Biochemist: The target is immunity protein Imm1 from Thermoactinomycetaceae: MKWELCLERIDYVETLPTWERVYEVIKQMDGKKLTNFSLDPLNGEGASLLCGGGDLIDGERRYKVEYFNEEDGSGYYLINPEEPEDKEYELTIQVSDVQPAKYCVKQEDVIKAFEYFYKTGQRNPELQWEEY

The starting nanobody, numbered sequentially along its chain, is: QVQLVESGGGLVQAGGSLRLSCAASGFKLSRGETGWYRQAPGKQRELVAAISKDGDINYADFVKGRFTISRGNAKNTVYLQMNSLSVEDTAVYYCATTRSFFGGSFLRTYWGQGTQVTVSS

Here is the predicted structure of the unmutated complex.
Amino acid sequence: MKWELCLERIDYVETLPTWERVYEVIKQMDGKKLTNFSLDPLNGEGASLLCGGGDLIDGERRYKVEYFNEEDGSGYYLINPEEPEDKEYELTIQVSDVQPAKYCVKQEDVIKAFEYFYKTGQRNPELQWEEY
Amino acid sequence: QVQLVESGGGLVQAGGSLRLSCAASGFKLSRGETGWYRQAPGKQRELVAAISKDGDINYADFVKGRFTISRGNAKNTVYLQMNSLSVEDTAVYYCATTRSFFGGSFLRTYWGQGTQVTVSS
């Protein structure tokens, strides 16, 4: 798969990143200096996968992940089914905003989602996604 | 990769009309907010007209009913019909579309290359 890596907060675009590069970006997200990135299809066909946040919540970093199908316009959020539906957390993506806790996933799931997407262009079927 | 391509600019006499087109690839314009902007030499870029994903339309005050924005979803194109043109409308006209992600917490704006409109007296 041919990707562009976009770090919107710092106006940075990188063509054909390695997986190791993407993994390091995930590790660097802190809800402060680096708060979002995406993998976008180089030729505009297929889907994009976006990640925002990295804020520390109760000692663990949390993220929101969005899959967007460029072909048909459908979209999905990665969910953490262990979070209660009535909880919200504050994440910093472009600005600080309140997000339902079920969309605030842990780093290990971000890595699983992005690694599978990097290789296949698809949502990781071992994770849970909610269409919006 | 989202791309926007403007066309339909050119030279026209005052009082005349032009129809600008903004064709998009890599994104359905019906899913974002798309607008026309213009920039005359030495001036800041300013909004002319915008159409939301829901079809709500906003015009700058200087338009005064002379221009009409519309969206053709089948052709994935946004149009600007410009009537009663005057020399003050001379500018480069740009199309821009804004995509929303994360339920509105993240906005990404894409710009076209621009098309020149020149109105002669």
């Amino acid at each position: 798969m041919k990707w562009e890596l976009c770090l919107e907060r710092i106006d940075y675009v990188e063509t054909l990143p390695t997986w190791e590069r993407v993994y390091e970006v995930i590790k660097q997200m802190d809800g402060k200096k680096l708060t979002n990135f995406s993998l976008d299809p180089l030729n505009g066909e297929g889907a994009s996968l976006l990640c925002g946040g990295g804020d520390l919540i109760d000692g663990e970093r949390r993220y929101k992940v969005e899959y967007f199908n460029e072909e048909d316009g459908s979209g999905y959020y990665l969910i953490n089914p262990e979070e209660p539906e009535d909880k919200e957390y504050e994440l910093t993506i472009q600005v600080s905003d309140v997000q339902p806790a079920k969309y605030c996933v842990k780093q290990e799931d971000v890595i699983k989602a992005f690694e599978y997407f990097y290789k296949t262009g698809q949502r990781n079927p071992e994770l849970q996604w909610e269409e919006y | 990769q989202v791309q926007l391509v403007e066309s339909g600019g050119g030279l026209v006499q005052a009082g005349g009309s032009l129809r600008l087109s903004c064709a998009a690839s890599g994104f359905k314009l019906s899913r974002g907010e798309t607008g026309w902007y213009r920039q005359a030499p030495g001036k800041q870029r300013e909004l002319v007209a915008a159409i939301s994903k829901d079809g709500d339309i906003n015009y700058a005050d200087f338009v005064k009913g002379r221009f009409t924005i519309s969206r053709g979803n089948a052709k994935n194109t946004v149009y600007l019909q410009m009537n009663s043109l005057s020399v003050e409308d001379t500018a480069v006209y740009y199309c821009a579309t804004t995509r929303s992600f994360f339920g509105g917490s993240f906005l990404r704006t894409y710009w076209g290359q621009g098309t020149q409109v020149t109105v002669s007296s």

Structural biologist: Every structure and effect here comes from computational prediction, not measurement.

Biochemist: The first design combines Phe102Tyr, Phe106Ile and Arg108Tyr. On the target, our Phe102 lies against Leu50, Gly52 and Val65, our Phe106 meets Asn36 and Ile93, and our Arg108 forms salt bridges with Glu8 and Asp40. Is the variant tighter or looser?

Structural biologist: Far looser, by prediction. No reliable binding arrangement emerges, so contacts cannot tell us which substitution is responsible. The start remains the parent sequence.

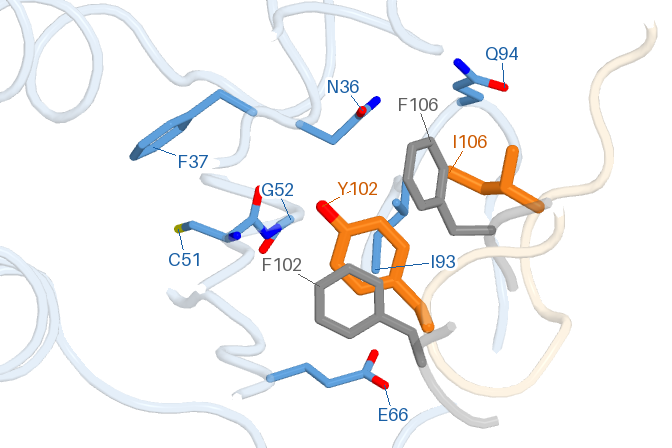
Phe102Tyr and Phe106Ile, with old side chains gray and new ones orange, near target Asn36, Glu66 and Ile93 in blue. In every panel, a dashed line is a polar contact in that particular model; only those that persist from model to model count as bonds in the text.

Biochemist: Next, Phe101Tyr with Ser105Thr. Our Phe101 touches target Leu50, Glu66 and Phe68, while our Ser105 hydrogen-bonds to target Asp97 and Gln99. Is binding up, down or flat?

Structural biologist: Predicted binding is down, so neither is kept. The tyrosine loses target Phe68, and the threonine touches target Asp97 without either hydrogen bond. Our Arg108 also loses its bridge to target Glu8. These losses may explain the drop, but neither substitution is isolated.

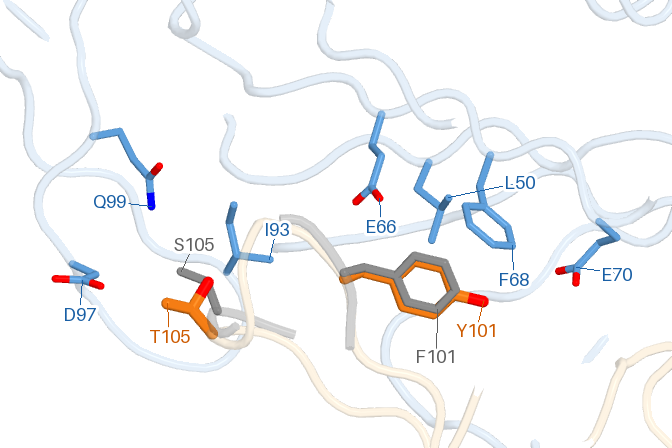
Phe101Tyr and Ser105Thr with target Leu50, Phe68, Asp97 and Gln99.

Biochemist: Phe101Ile and Phe102Leu replace neighboring rings that both contact target Leu50 and Glu66. Which binds more tightly, variant or parent sequence?

Structural biologist: The parent sequence, by a wide predicted margin, and it stays. The variant cannot be placed with confidence. Perhaps smaller, branched side chains cover this patch poorly despite being hydrophobic.

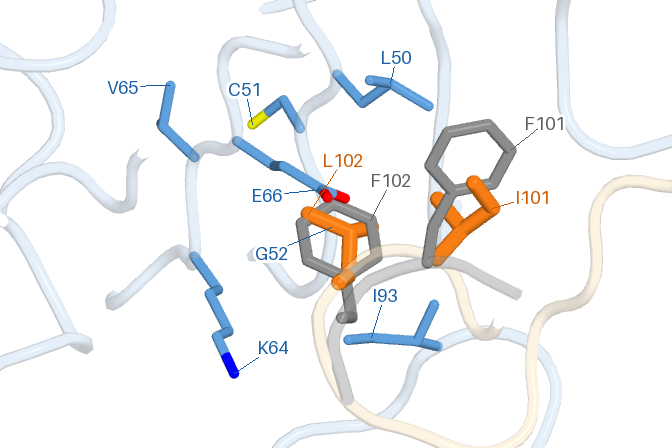
Phe101Ile and Phe102Leu with target Leu50, Gly52, Glu66 and Ile93.

Biochemist: Take Lys28Thr with Phe102Met. The lysine only grazes target Glu71; the phenylalanine fills the site between target Leu50, Val65 and Ile93. Does this weaken the interaction?

Structural biologist: No, the modelled interaction tightens, and this becomes the parent sequence. Our Thr28 makes a backbone hydrogen bond to target Glu70. The methionine keeps the ring's contacts except target Val65, plausibly because it is flexible and nonpolar. Our Ser105 trades its bond to target Asp97 for a backbone bond with target Gln94. Either substitution could account for the gain.

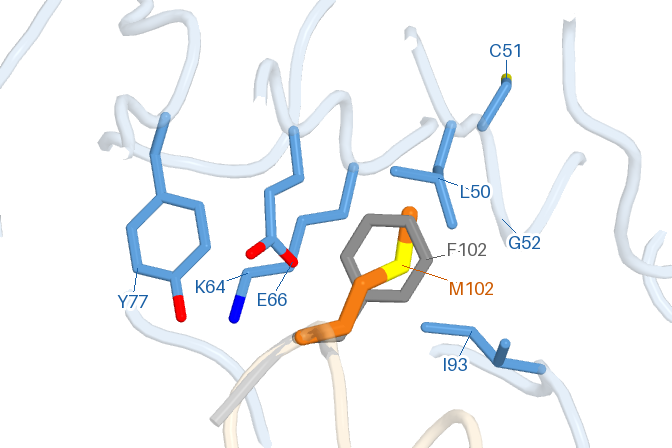
Phe102Met with target Leu50, Gly52, Lys64 and Ile93.

Biochemist: Now Arg31Leu and Arg108Val. Our Arg31 pairs with target Glu70; our Arg108 pairs with target Asp40 and hydrogen-bonds to target Ser38. How does recognition change?

Structural biologist: It is predicted to worsen, so both are dropped. The leucine rests on target Phe68 and Gly73, the valine on target Arg9. That packing probably fails to repay the lost salt bridges and hydrogen bonds.

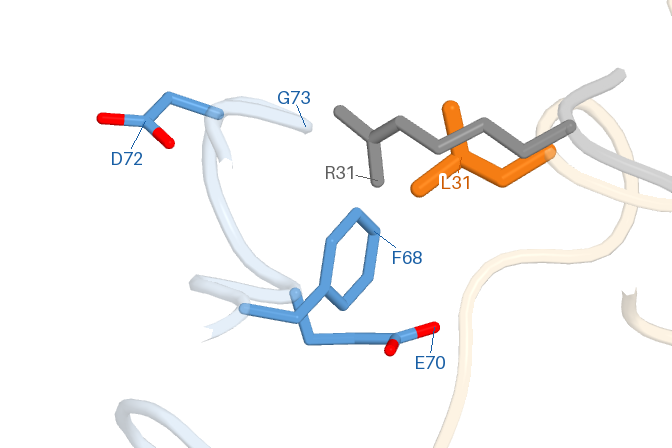
Arg31Leu with target Phe68, Glu70, Asp72 and Gly73.

Biochemist: Consider Phe27Tyr, Ser105Leu and Leu107Ser. The phenylalanine brushes target Glu70, our Ser105 contacts target Ile93 and Gln99, and our backbone at 105 and 107 bonds to target Gln94. Does complementarity improve?

Structural biologist: No, computed binding worsens sharply, with no dependable complex, and the parent sequence stands. Leucine might crowd position 105, though the other substitutions could matter too.

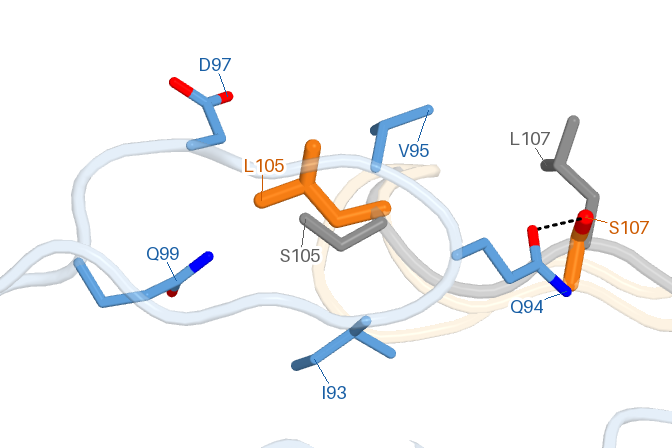
Ser105Leu and Leu107Ser with target Ile93, Gln94 and Gln99.

Biochemist: Phe101Tyr and Arg108Asp alter the ring on target Phe68 and the arginine paired with target Asp40. Tighter or looser than the parent sequence?

Structural biologist: Much looser in the prediction, so we keep neither. There is no trustworthy structure to inspect, but aspartate would bring negative charge toward target Asp40, making repulsion a reasonable guess.

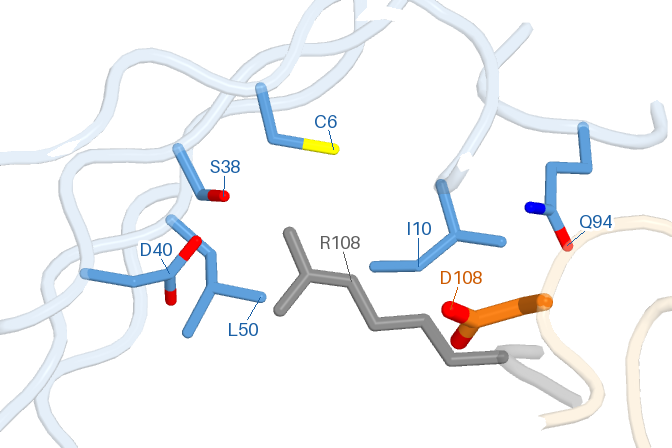
Arg108Asp, overlaid on the parent's pose, with target Ile10, Ser38 and Asp40.

Biochemist: What about Gly103Phe with Phe106Leu? The glycine's backbone bonds to target Tyr77, and our Phe106 touches target Asn36, Leu50, Ile93 and Gln94. Up, down or flat?

Structural biologist: Expected binding is far down, and the design is set aside without a credible docked position. A bulky ring may distort the loop where glycine fits, but this pair cannot separate the effects.

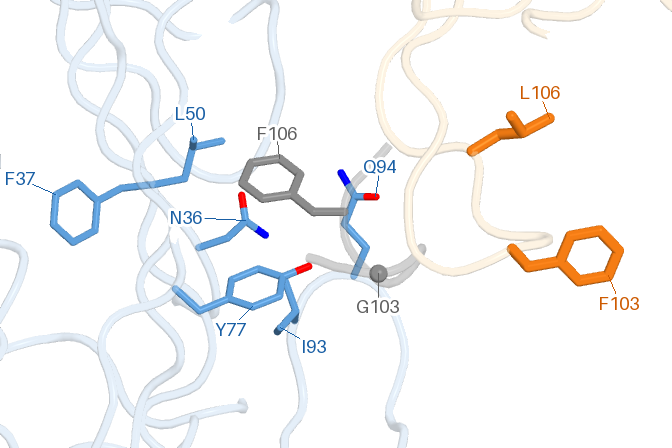
Gly103Phe and Phe106Leu, overlaid on the parent's pose, with target Asn36, Tyr77 and Ile93.

Biochemist: Then Gly26Asn, Phe27His and Ser105Phe. Our residues 26 and 27 skim target Glu70, while the serine bonds to target Gln94 and Gln99. Which holds more tightly, this or the parent sequence?

Structural biologist: The predictions strongly favor the parent sequence, which stays. The variant's placement is uncertain. A large residue at 105 again accompanies a large loss, suggesting limited room without proving it.

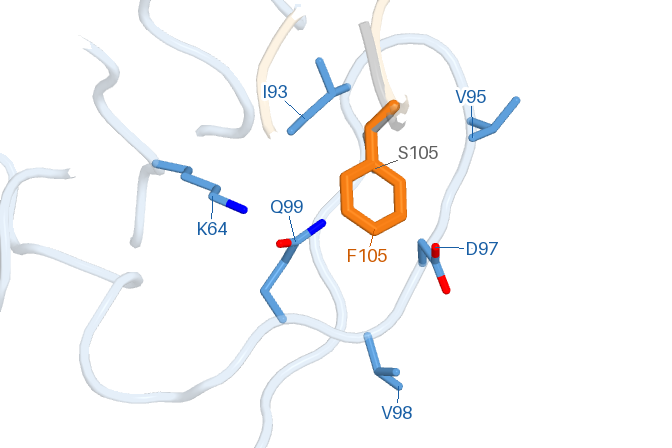
Ser105Phe, overlaid on the parent's pose, with target Ile93, Asp97 and Gln99.

Biochemist: Here are Arg31Phe, Phe101Tyr and Met102Phe. The arginine touches target Phe68 and bridges to target Glu70; the other two lie on target Leu50 and Glu66. Is the interaction weakened?

Structural biologist: No, it is predicted to tighten, giving a new parent sequence. Our Phe31 gives up the salt bridge and lies against target Phe68, Asp72 and Gly73. Our Tyr101 keeps the old ring's contacts, our Phe102 regains target Val65, and our Ser105 bonds to target Asp97 again. Aromatic packing around target Phe68 may help, though the gain belongs to the combination.

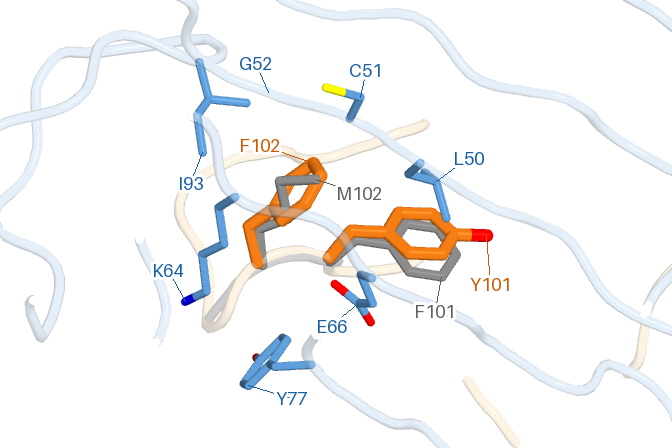
Met102Phe and Phe101Tyr with target Leu50, Glu66, Tyr77 and Ile93.

Biochemist: Next come Ser30Arg, Asn58Asp and Phe106Leu. The first two positions lack stable target contacts; the ring touches target Glu8, Asn36, Leu50, Ile93 and Gln94. Does the fit improve?

Structural biologist: Yes, modelled binding improves, and all three enter the parent sequence. Our Arg30 and Asp58 make no lasting contact either. The leucine sits against target Arg9, Asn36 and Gln94. Our Arg108 gains packing on target Arg9 and a hydrogen bond to its backbone, while our Ser105 loses its bond to target Asp97. The smaller leucine may let the loop settle differently, although indirect effects of the other substitutions remain possible.

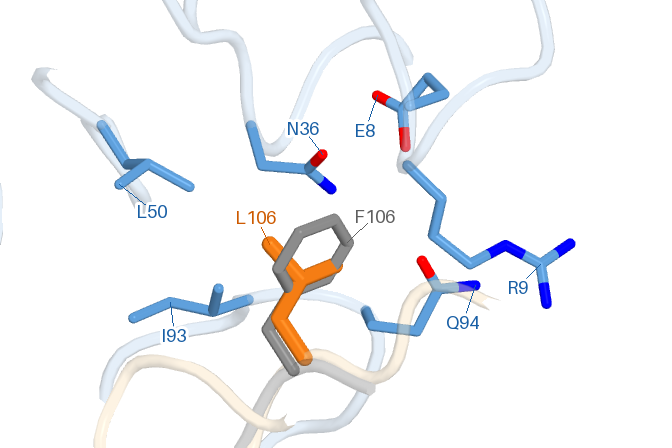
Phe106Leu with target Glu8, Arg9, Asn36 and Gln94.

Biochemist: Gly32Ala and Ile57Leu change residues with no consistent target contact. How do they alter recognition?

Structural biologist: Predicted recognition is essentially unchanged, so the parent sequence is retained. Neither new side chain engages the target, which probably explains the indifference.

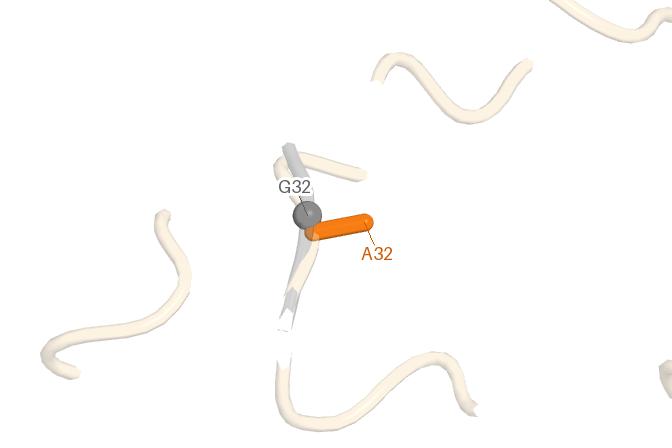
Gly32Ala, with no target residue close enough to draw.

Biochemist: Now Phe31Tyr, Tyr101Phe and Leu106Phe. Both existing rings touch target Phe68, and the leucine meets target Arg9, Asn36 and Gln94. Tighter or looser?

Structural biologist: Looser, as computed, so none is adopted. Our Tyr31 bonds to the backbone of target Gly73 but loses target Asp72, and our Phe101 keeps the same partners. Our Phe106 reaches more target residues than leucine, yet both it and our Arg108 lose target Arg9. That loss may outweigh the added contacts.

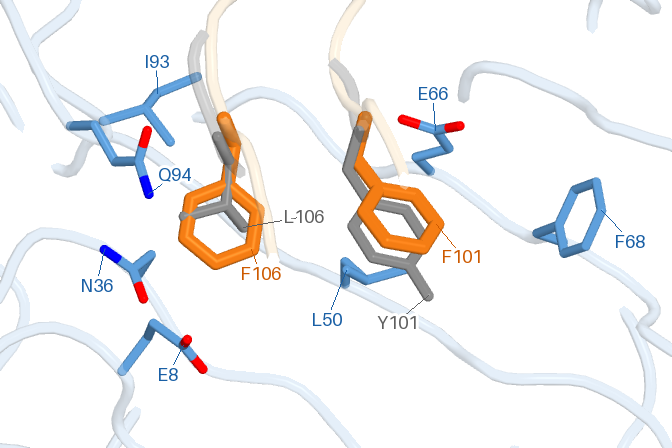
Leu106Phe and Tyr101Phe with target Asn36, Leu50, Phe68 and Ile93.

Biochemist: Suppose Tyr101Phe and Leu106Phe come with Phe31Arg instead, replacing the ring on target Phe68, Asp72 and Gly73. Up, down or flat?

Structural biologist: Far down in predicted binding, and the parent sequence holds. The arginine hardly reaches the target, our Phe101 loses target Phe68, and our Arg108 loses target Arg9 and Ile10 despite gaining a bridge to target Glu8. Only position 31 differs from the preceding design, so in this background an aromatic ring appears to suit it better than arginine.

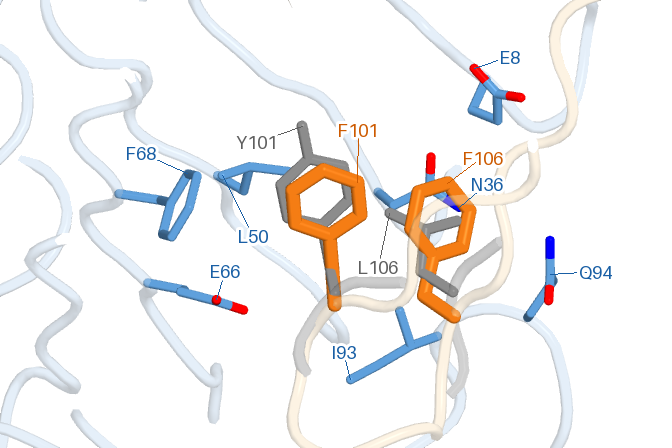
Leu106Phe and Tyr101Phe with target Glu8, Glu66, Phe68 and Gln94.

Biochemist: Tyr101Gly and Tyr110Gly replace one ring on target Leu50, Glu66 and Phe68 and another on target Ile10. Which binds more tightly, variant or parent sequence?

Structural biologist: The parent sequence is expected to, by far. The variant finds no convincing bound arrangement. Glycine removes the side-chain packing and probably makes the loop floppier.

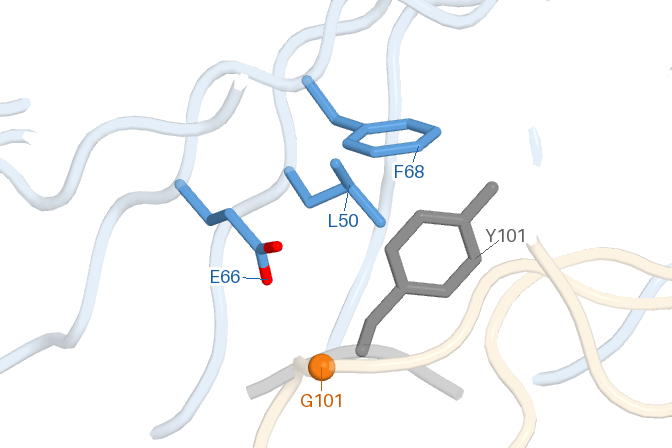
Tyr101Gly with target Leu50, Glu66 and Phe68.

Biochemist: Which design is best overall?

Structural biologist: The one carrying Lys28Thr, Ser30Arg, Arg31Phe, Asn58Asp, Phe101Tyr and Phe106Leu. It has a confidently modelled interface and far better predicted binding than the start: QVQLVESGGGLVQAGGSLRLSCAASGFTLRFGETGWYRQAPGKQRELVAAISKDGDIDYADFVKGRFTISRGNAKNTVYLQMNSLSVEDTAVYYCATTRSYFGGSLLRTYWGQGTQVTVSS

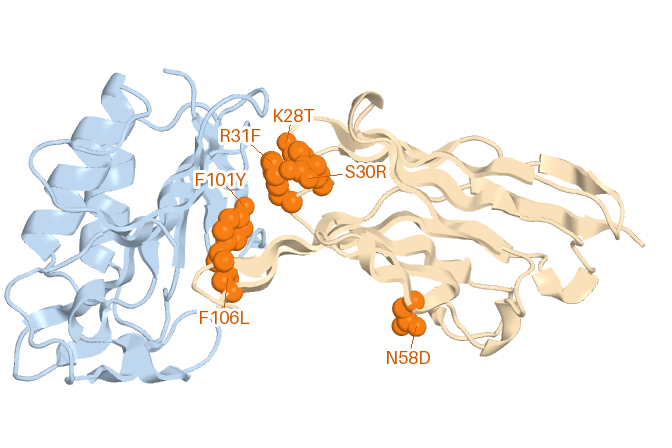
The final complex, with the target pale blue, the binder pale orange and side chains that differ from the start as orange spheres.

Biochemist: What does this target want from a binder?

Structural biologist: The predictions favor a CDR3 loop with aromatic residues at 101 and 102 covering the target's strands around Leu50, Glu66 and Phe68, though methionine also serves at 102. They favor glycine at 103 and serine at 105, with leucine at 106 in the final context. Binder Arg108 supplies positive charge for target Asp40, and binder Tyr110 rests on target Ile10. Binder Thr28 and Arg99 engage target Glu70, while a ring at binder position 31 meets target Phe68.

They disfavor designs that add bulk at binder positions 103 or 105, replace the arginine at 108, put branched aliphatic residues at both 101 and 102, or strip the rings from 101 and 110. Because the substitutions come in groups, most of these single-position preferences remain inferences.